# Side chains at the interface between a minibinder and an Lrp/AsnC family regulator

The binder covers a surface with two neighboring parts. One is a helical patch, where methionine and phenylalanine lie among charged and polar side chains. The other is a β-strand whose backbone is available for hydrogen bonding. Both belong to the target, an Lrp/AsnC family transcriptional regulator from Alphaproteobacteria.

Target sequence: MKLDDTDIALLEALQRNARATLAELAEQVSMSASTGQRRLARLEESGLIEGYTALLDEDRLGYDGSVIVQITLNAQSEAALSAFETAVVDIPELVECHLMAGEADYLLRLVVRDMRDFERIHKMHLSRLPHVARLQSNMALRRVVRKPPPVPRPKSA

Starting binder, 66 residues: GIYTLEIEGLDDLDEGIALVERAIATGLPVHVIADIREEQMSTFLDLWNEFKENEDVMWTFTTEPN

Co-folded model of the target and the binder:
Amino acid sequence: MKLDDTDIALLEALQRNARATLAELAEQVSMSASTGQRRLARLEESGLIEGYTALLDEDRLGYDGSVIVQITLNAQSEAALSAFETAVVDIPELVECHLMAGEADYLLRLVVRDMRDFERIHKMHLSRLPHVARLQSNMALRRVVRKPPPVPRPKSA
Amino acid sequence: GIYTLEIEGLDDLDEGIALVERAIATGLPVHVIADIREEQMSTFLDLWNEFKENEDVMWTFTTEPN
Repeated sequence: MKLDDTDIALLEALQRNARATLAELAEQVSMSASTGQRRLARLEESGLIEGYTALLDEDRLGYDGSVIVQITLNAQSEAALSAFETAVVDIPELVECHLMAGEADYLLRLVVRDMRDFERIHKMHLSRLPHVARLQSNMALRRVVRKPPPVPRPKSA
Repeated sequence: GIYTLEIEGLDDLDEGIALVERAIATGLPVHVIADIREEQMSTFLDLWNEFKENEDVMWTFTTEPN
């Protein structure tokens, strides 16, 4: 799917406020409501907009930080990676997981209520993950920023 | 610089506190790197909790599953 400048402006307006009405979005990007509706529907139907969710303040929810966990597996076959990934996605407190290039195989971010909560999560979930050789845990002191990615402009044609 | 404090196993909380306090006294930011057994995790987390408000102390711990 190729994005024109109008599509990008709509996406950027949505990233600022997904609760904006269609009329508000159309006004922000200087288009008619009918044009805005049609373009937005196309972006949603294409799957470029994966969905809508609320951003929640983790501190006010009672999370007292997060833990960054780097995991090294004892096997890196496709079967071992798949088994690990199937198991890790079920951890409720897991908010991010990346397959890494480098010494560690995976990078996880877990939200925790406190470090006793992390001990529980470690015992009930992390130590049960298949093929794990080592876990290295770092306390994330604070989240400095969370923001949506910029919408890239198309290369000149 | 960073003062790296390496801890191999931790059975005694007060000993751990003394090590971290000594590292802090250098005046440098401190990186505590602990290689611990899973049964020592409760003691290590108590050590972390003693110093958690000090943003100049960073914590890494490594465990191996049983």

All structures and binding effects described here are computed predictions, not measurements.

At the start, the binder's second helix sets Met41, Leu45 and Trp48 against the target around Met115, Glu119, His122 and Met139. Its third strand pairs with the target's strand through backbone hydrogen bonds to Leu135 and Ser137. Each trial edits the baseline, meaning the best design so far, and is compared with it.

## The binder's strands and second helix

Trial 1 changes the binder's His31 to Thr and Trp59 to Leu, and predicted affinity stays about the same. His31, in the second strand, has no consistent contact with the target, while Trp59, in the third, only grazes the target's Ser137, Asn138 and Met139. Neither new side chain can be placed reliably, so the contacts cannot explain the result. Neither edit is kept.

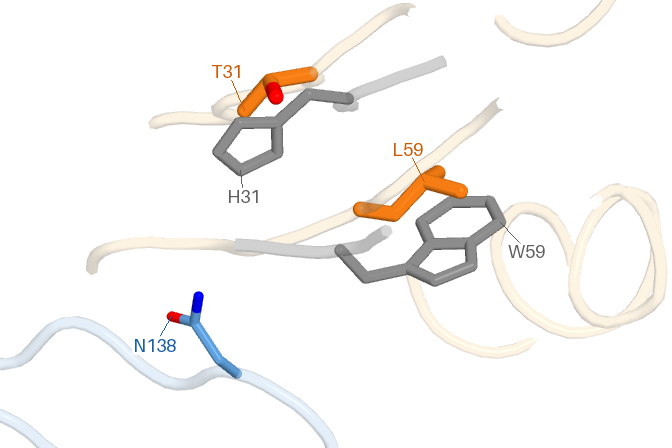
Trp59 to Leu and His31 to Thr with target Asn138, showing old side chains in gray, new ones in orange and the target's residue in blue. Only one of the repeated predictions is pictured each time, with dashes for its possible hydrogen bonds; only those that persist from model to model count as bonds in the text.

Trial 2, Asp46 to Trp, leaves computed binding essentially level. The aspartate, on the binder's second helix, has no regular partner in this baseline, whereas the tryptophan reaches the target's Met115. An indole against a methionine is chemically reasonable, but a new contact need not bring a net gain. Asp46 stays.

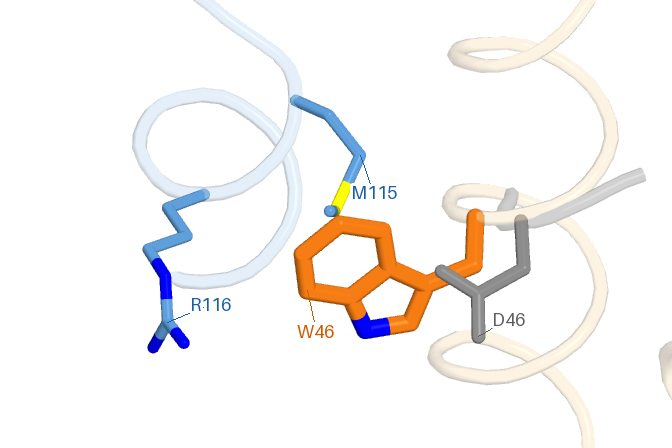
Asp46 to Trp, with the target's Met115 and Arg116.

In trial 3, Trp48 to Phe is neither favored nor disfavored by the calculation. From the second helix, either ring rests against the target's Met115 and Met139. Flexible methionines fit well around aromatic faces, and the smaller ring apparently serves them as well as the larger. The baseline keeps Trp48.

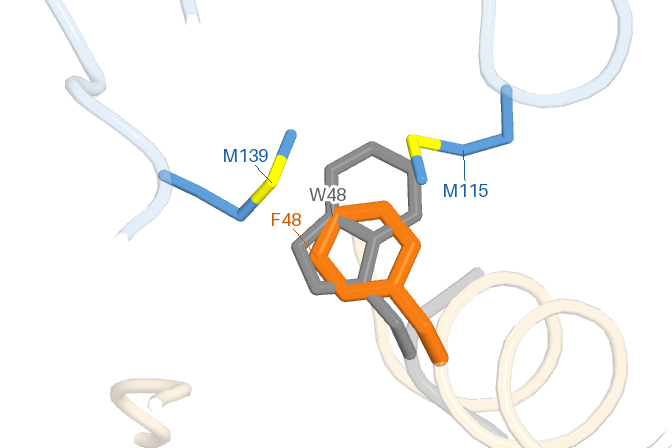
Trp48 to Phe, with the target's Met115 and Met139.

Trial 4 takes Leu45 to Trp, with little effect on predicted affinity. Leucine at this helix position meets the target's Met115 and Glu119. Tryptophan keeps both and extends to Phe118. The added aromatic contact may be offset by the cost of accommodating so much bulk, and the edit is set aside.

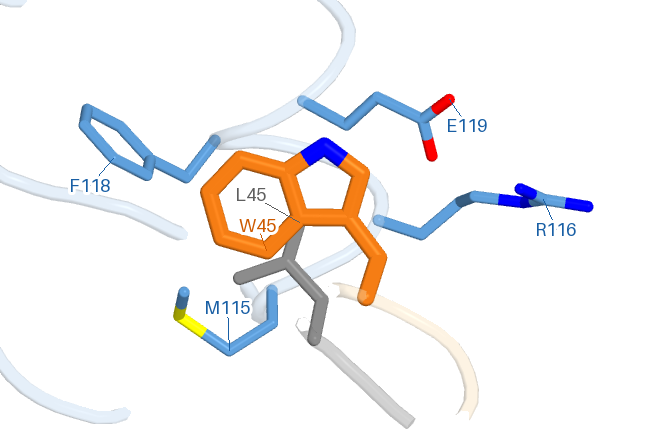
Leu45 to Trp, with target residues Met115, Arg116, Phe118 and Glu119.

## The paired strands and nearby helix positions

Trial 5 changes Thr60 to Ser, and computed binding holds steady. Thr60, in the binder's third strand, lies against the target's Gln136 and Asn138 and hydrogen bonds to the latter. Serine has the hydroxyl but lacks the methyl group, and it keeps the hydrogen bond while giving up the packing. Farther along, the binder's Pro65 gains contact with target Ala133. Thr60 remains.

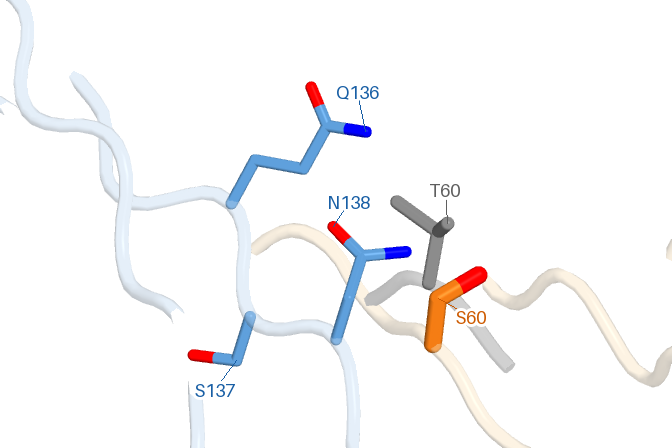
Thr60 to Ser, with the target's Gln136, Ser137 and Asn138.

Trial 6 combines Asp46 to Glu with Thr60 to Ser, and the calculation shows no real preference. Glutamate, though longer than aspartate, also finds no lasting partner. Ser60 now only brushes the target's Ser137 and Asn138, without the hydrogen bond. The binder's Thr63 loses its hydrogen bond to target His122 and gains packing against Leu135. These side-chain hydrogen bonds seem able to lapse at little net cost. The baseline is unchanged.

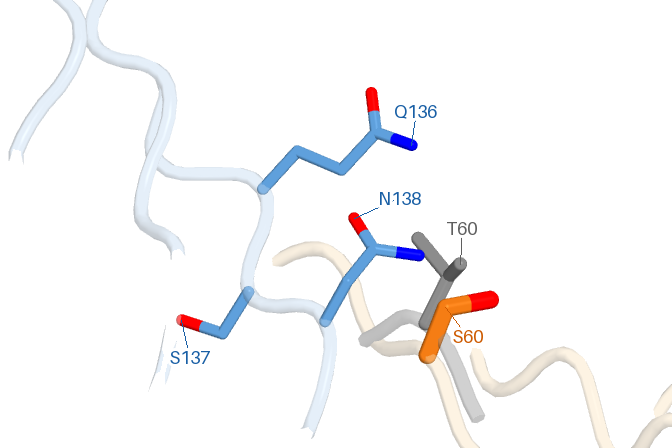
The Thr60 to Ser edit of this pair, with target Gln136, Ser137 and Asn138.

Trial 7 changes Phe61 to Val, and predicted affinity rises. The phenylalanine projects from the third strand onto the target's Phe118 and Ser137. Valine gives up that packing and retains only the backbone hydrogen bond with Ser137, so the contacts alone do not account for the gain. One inference is that valine, which branches at its β-carbon and favors extended backbones, suits the paired strand better than a bulky ring. Val61 enters the baseline.

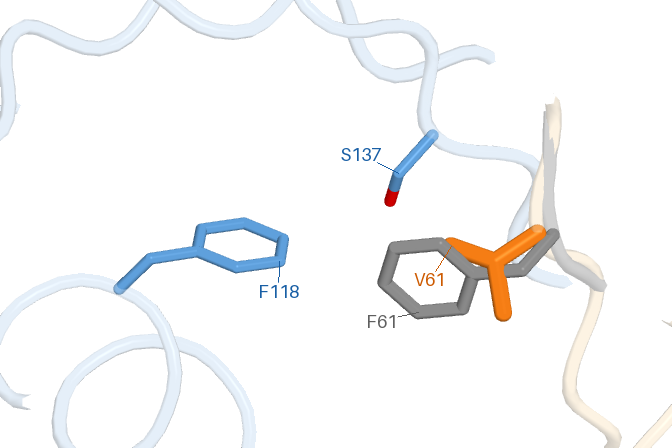
Phe61 to Val, with the target's Phe118 and Ser137.

With Thr60 to Asn in trial 8, computed binding goes down. Asparagine touches the same target residues, Gln136 and Asn138, and still hydrogen bonds to Asn138, so no lost partner explains the drop. Its amide has a different reach from a hydroxyl, and it is generally less at home in a strand than threonine or serine. Either property could matter. Thr60 is retained.

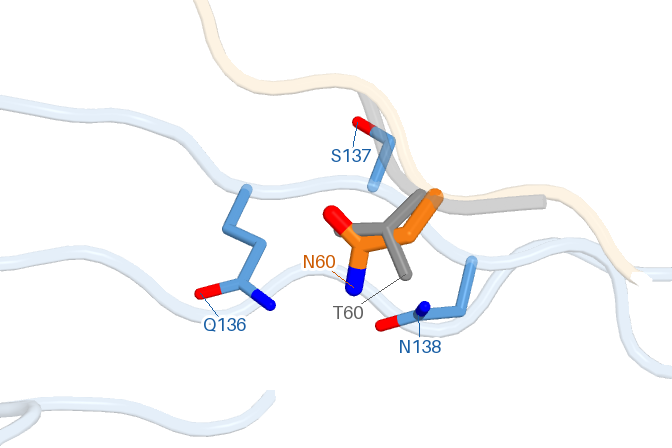
Thr60 to Asn, with target residues Gln136, Ser137 and Asn138.

Trial 9 pairs Trp48 to Tyr with Thr62 to Ile, and the combination is favored by the calculation. On the helix, Trp48 contacts only the target's Met115 in this baseline, and tyrosine does likewise. On the strand, Thr62 meets target Arg134, while isoleucine spans both Arg134 and Gln136.

Side chains two apart on a strand point the same way, so isoleucine can plausibly cover the carbon stems of both polar residues while preserving β-branching. Neither edit is tested alone, however, and the credit belongs to the pair. Both are carried forward.

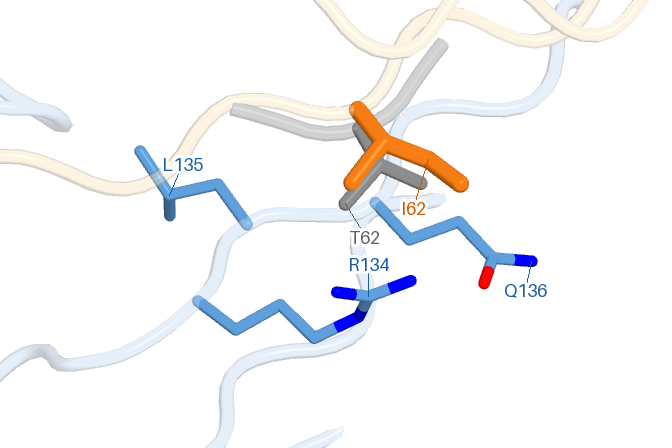
Thr62 to Ile, with the target's Arg134, Leu135 and Gln136.

Trial 10 applies Thr60 to Ser to this new baseline, and predicted affinity hardly moves. Serine still touches and hydrogen bonds to the target's Asn138, but loses threonine's contact with Gln136. That contact appears to contribute little from this position. The baseline keeps threonine.

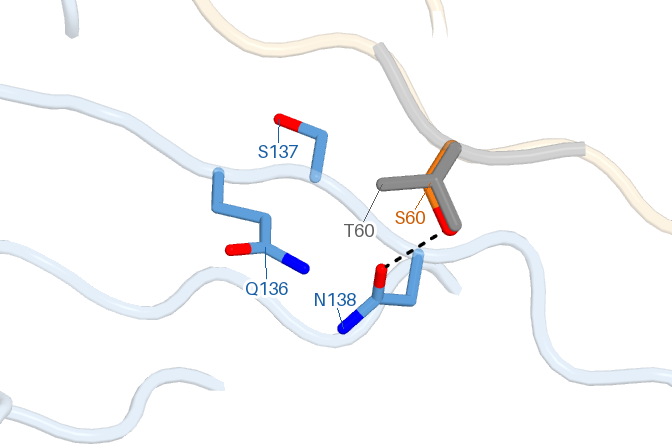
Thr60 to Ser, shown with Gln136, Ser137 and Asn138 of the target.

## The terminal loop and the helix face

Trial 11 changes Glu64 to Tyr, and computed binding goes up. This position lies in the loop after the binder's third strand, and both side chains rest against the target's Arg134. With tyrosine present, the neighboring Pro65 gains contacts with target Ser127 and Leu135, while the binder's Glu38 loses a hydrogen bond to target His122.

Glutamate might look like the natural partner for arginine, but no salt bridge is modelled between them. A tyrosine ring offers a broad face to arginine's stem and flat charged group, which, along with the closer seating of Pro65, may explain the gain. Tyr64 joins the baseline.

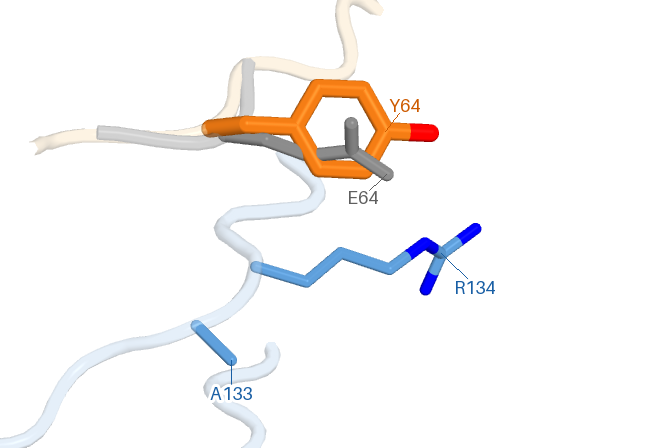
Glu64 to Tyr, with the target's Ala133 and Arg134.

In trial 12, Leu45 to Val, predicted affinity rises. Leucine by now contacts just the target's Met115, whereas valine meets both Met115 and Arg116. The binder's Phe44 loses its contact with target Met139. Valine is ordinarily a poorer helix former than leucine, so the benefit more likely comes from fit: a shorter side chain may let the helix settle toward Arg116. That reading is compatible with the lack of gain from tryptophan here. Val45 is kept.

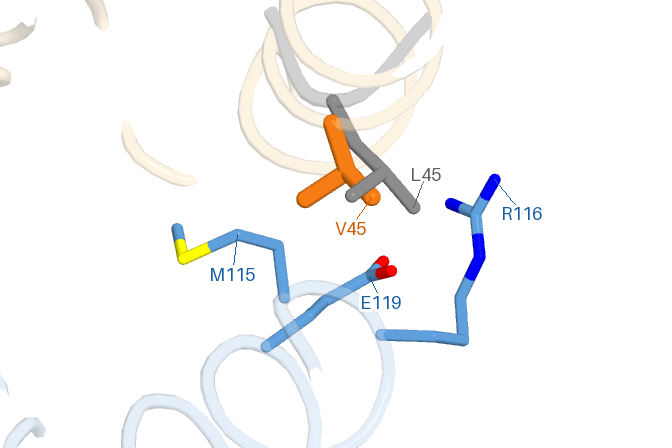
Leu45 to Val, with target residues Met115, Arg116 and Glu119.

Trial 13 makes two edits, Asp46 to Gly and Tyr64 to Val, and is disfavored by the calculation. Asp46, which earlier had no steady partner, forms a salt bridge with the target's Arg116 in the current baseline. Glycine leaves only a glancing contact there, and it also tends to loosen helices.

In the loop, valine gives up tyrosine's packing against target Arg134 and merely skims Ala133, while the binder's Pro65 parts from target Ser127. Either edit, or both, could be responsible for the loss. Neither is carried forward.

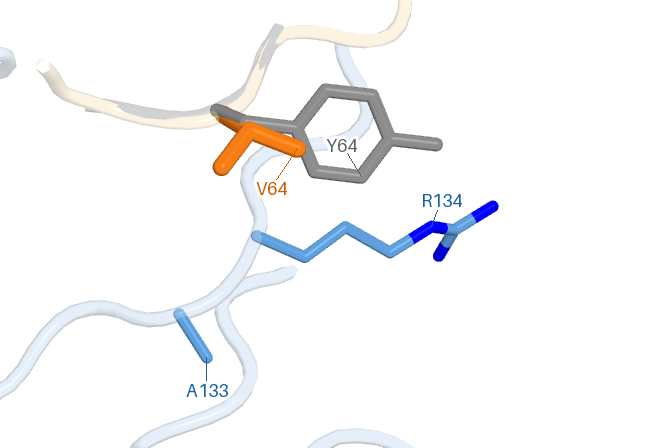
Tyr64 to Val, with the target's Ala133 and Arg134.

## Along the third strand and across to Met115

Trial 14 changes Met58 to Phe, and computed binding is much as before. At this end of the binder's third strand, both residues lie against Leu141 in a target loop. That leucine seems to accept a flexible nonpolar chain or a rigid ring equally well. Met58 stays.

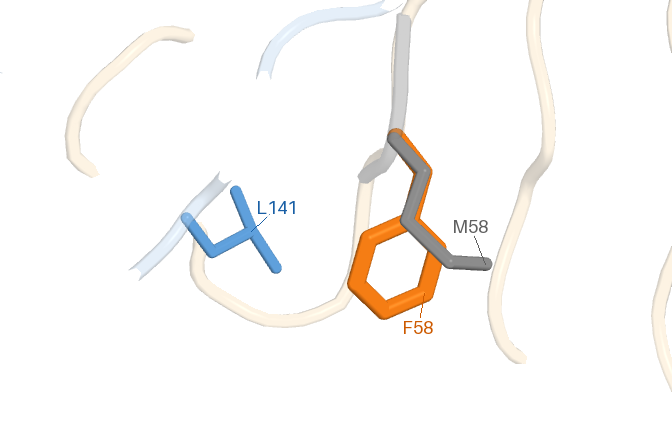
Met58 to Phe, with the target's Leu141.

Trial 15 takes Thr60 to Asn in the current baseline, and predicted affinity falls. Asparagine still touches the target's Asn138, but this time loses both the hydrogen bond to it and the contact with Gln136. New contacts elsewhere, from binder Tyr48 to target Met139 and from binder Val61 to target Ser137, do not make up the difference. Since asparagine also fared worse with its partners intact, and serine shed contacts without penalty, its shape or backbone preference is the likelier cause. The edit is dropped.

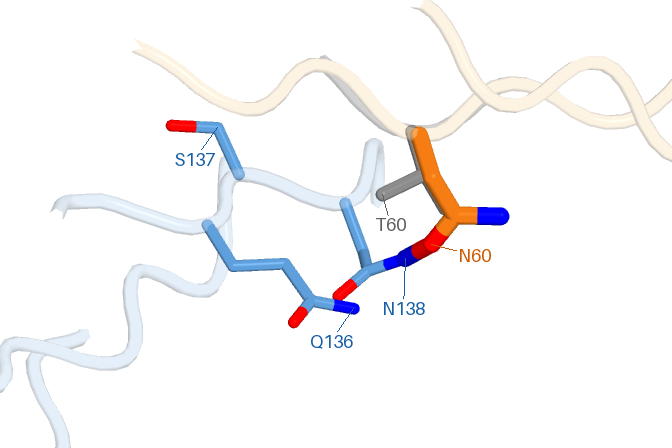
Thr60 to Asn, shown with Gln136, Ser137 and Asn138 of the target.

Trial 16, Thr63 to Asp, makes no appreciable difference to computed binding. Both strand residues touch and hydrogen bond to the target's His122, and both keep the backbone hydrogen bond with Leu135. Aspartate also packs against that leucine. Histidine can partner either a hydroxyl or a carboxylate, which may be why the added charge is tolerated. Thr63 remains.

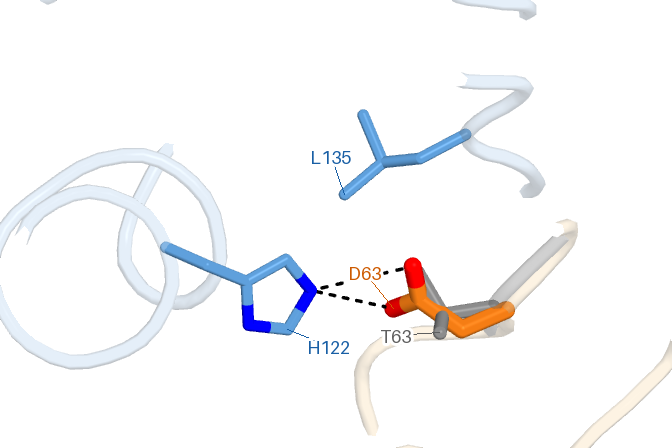
Thr63 to Asp, with the target's His122 and Leu135.

Trial 17 changes Tyr48 to Phe, and predicted affinity is about level. Either ring reaches from the binder's helix to the target's Met115, suggesting that the tyrosine hydroxyl adds little. The baseline keeps Tyr48.

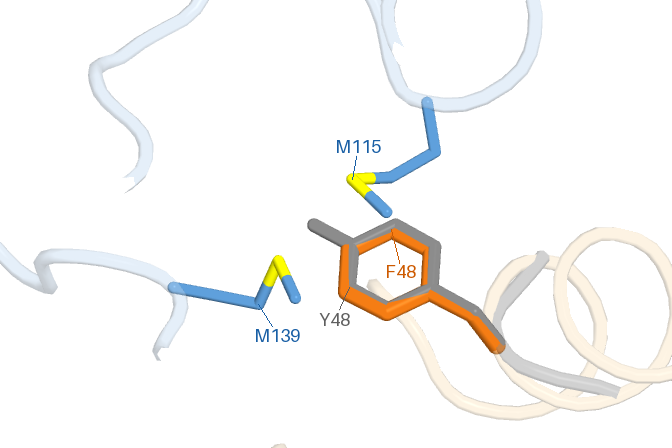
Tyr48 to Phe, with the target's Met115 and Met139.

## The interface as a whole

The best design is the baseline established in trial 12. It carries Leu45 to Val, Trp48 to Tyr, Phe61 to Val, Thr62 to Ile and Glu64 to Tyr. The calculation favors it over the start by a large margin, and its interface is predicted with confidence.

Final sequence: GIYTLEIEGLDDLDEGIALVERAIATGLPVHVIADIREEQMSTFVDLYNEFKENEDVMWTVITYPN

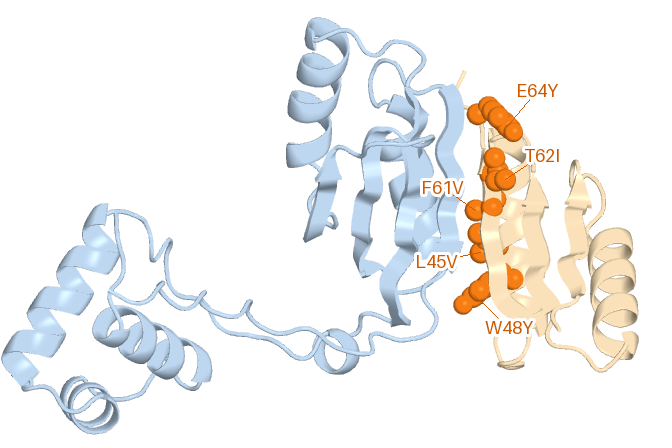
The final complex, with the target in pale blue, the binder in pale orange and side chains that differ from the start as orange spheres.

Along the target's strand, the predictions favor a binder that pairs backbone to backbone, here through Trp59, Val61 and Thr63 to the target's Met139, Ser137 and Leu135, respectively. Binder position 61 does better with compact valine than with phenylalanine. Position 60 suits a small hydroxyl side chain beside target Asn138, position 63 accepts threonine or aspartate facing target His122, and position 58 accepts methionine or phenylalanine against target Leu141. Around the target's Arg134, the favored arrangement offers nonpolar and aromatic surface from Ile62 and Tyr64, although Ile62 is supported only together with Tyr48. The binder's Pro65 completes this end against target Ser127, Val132 and Leu135.

On the helical patch, the predictions favor valine at binder position 45 and accept different aromatic rings at 48, both against target Met115. In the best design, the binder's Ser42 and Asp46 supply polar partners for target Arg116, while its Glu38 and Met41 lie against target His122. The changes to avoid are asparagine at 60 and the combination of glycine at 46 with valine at 64. Adding bulk with tryptophan at 45 or 46 makes new contacts but brings no predicted gain in affinity.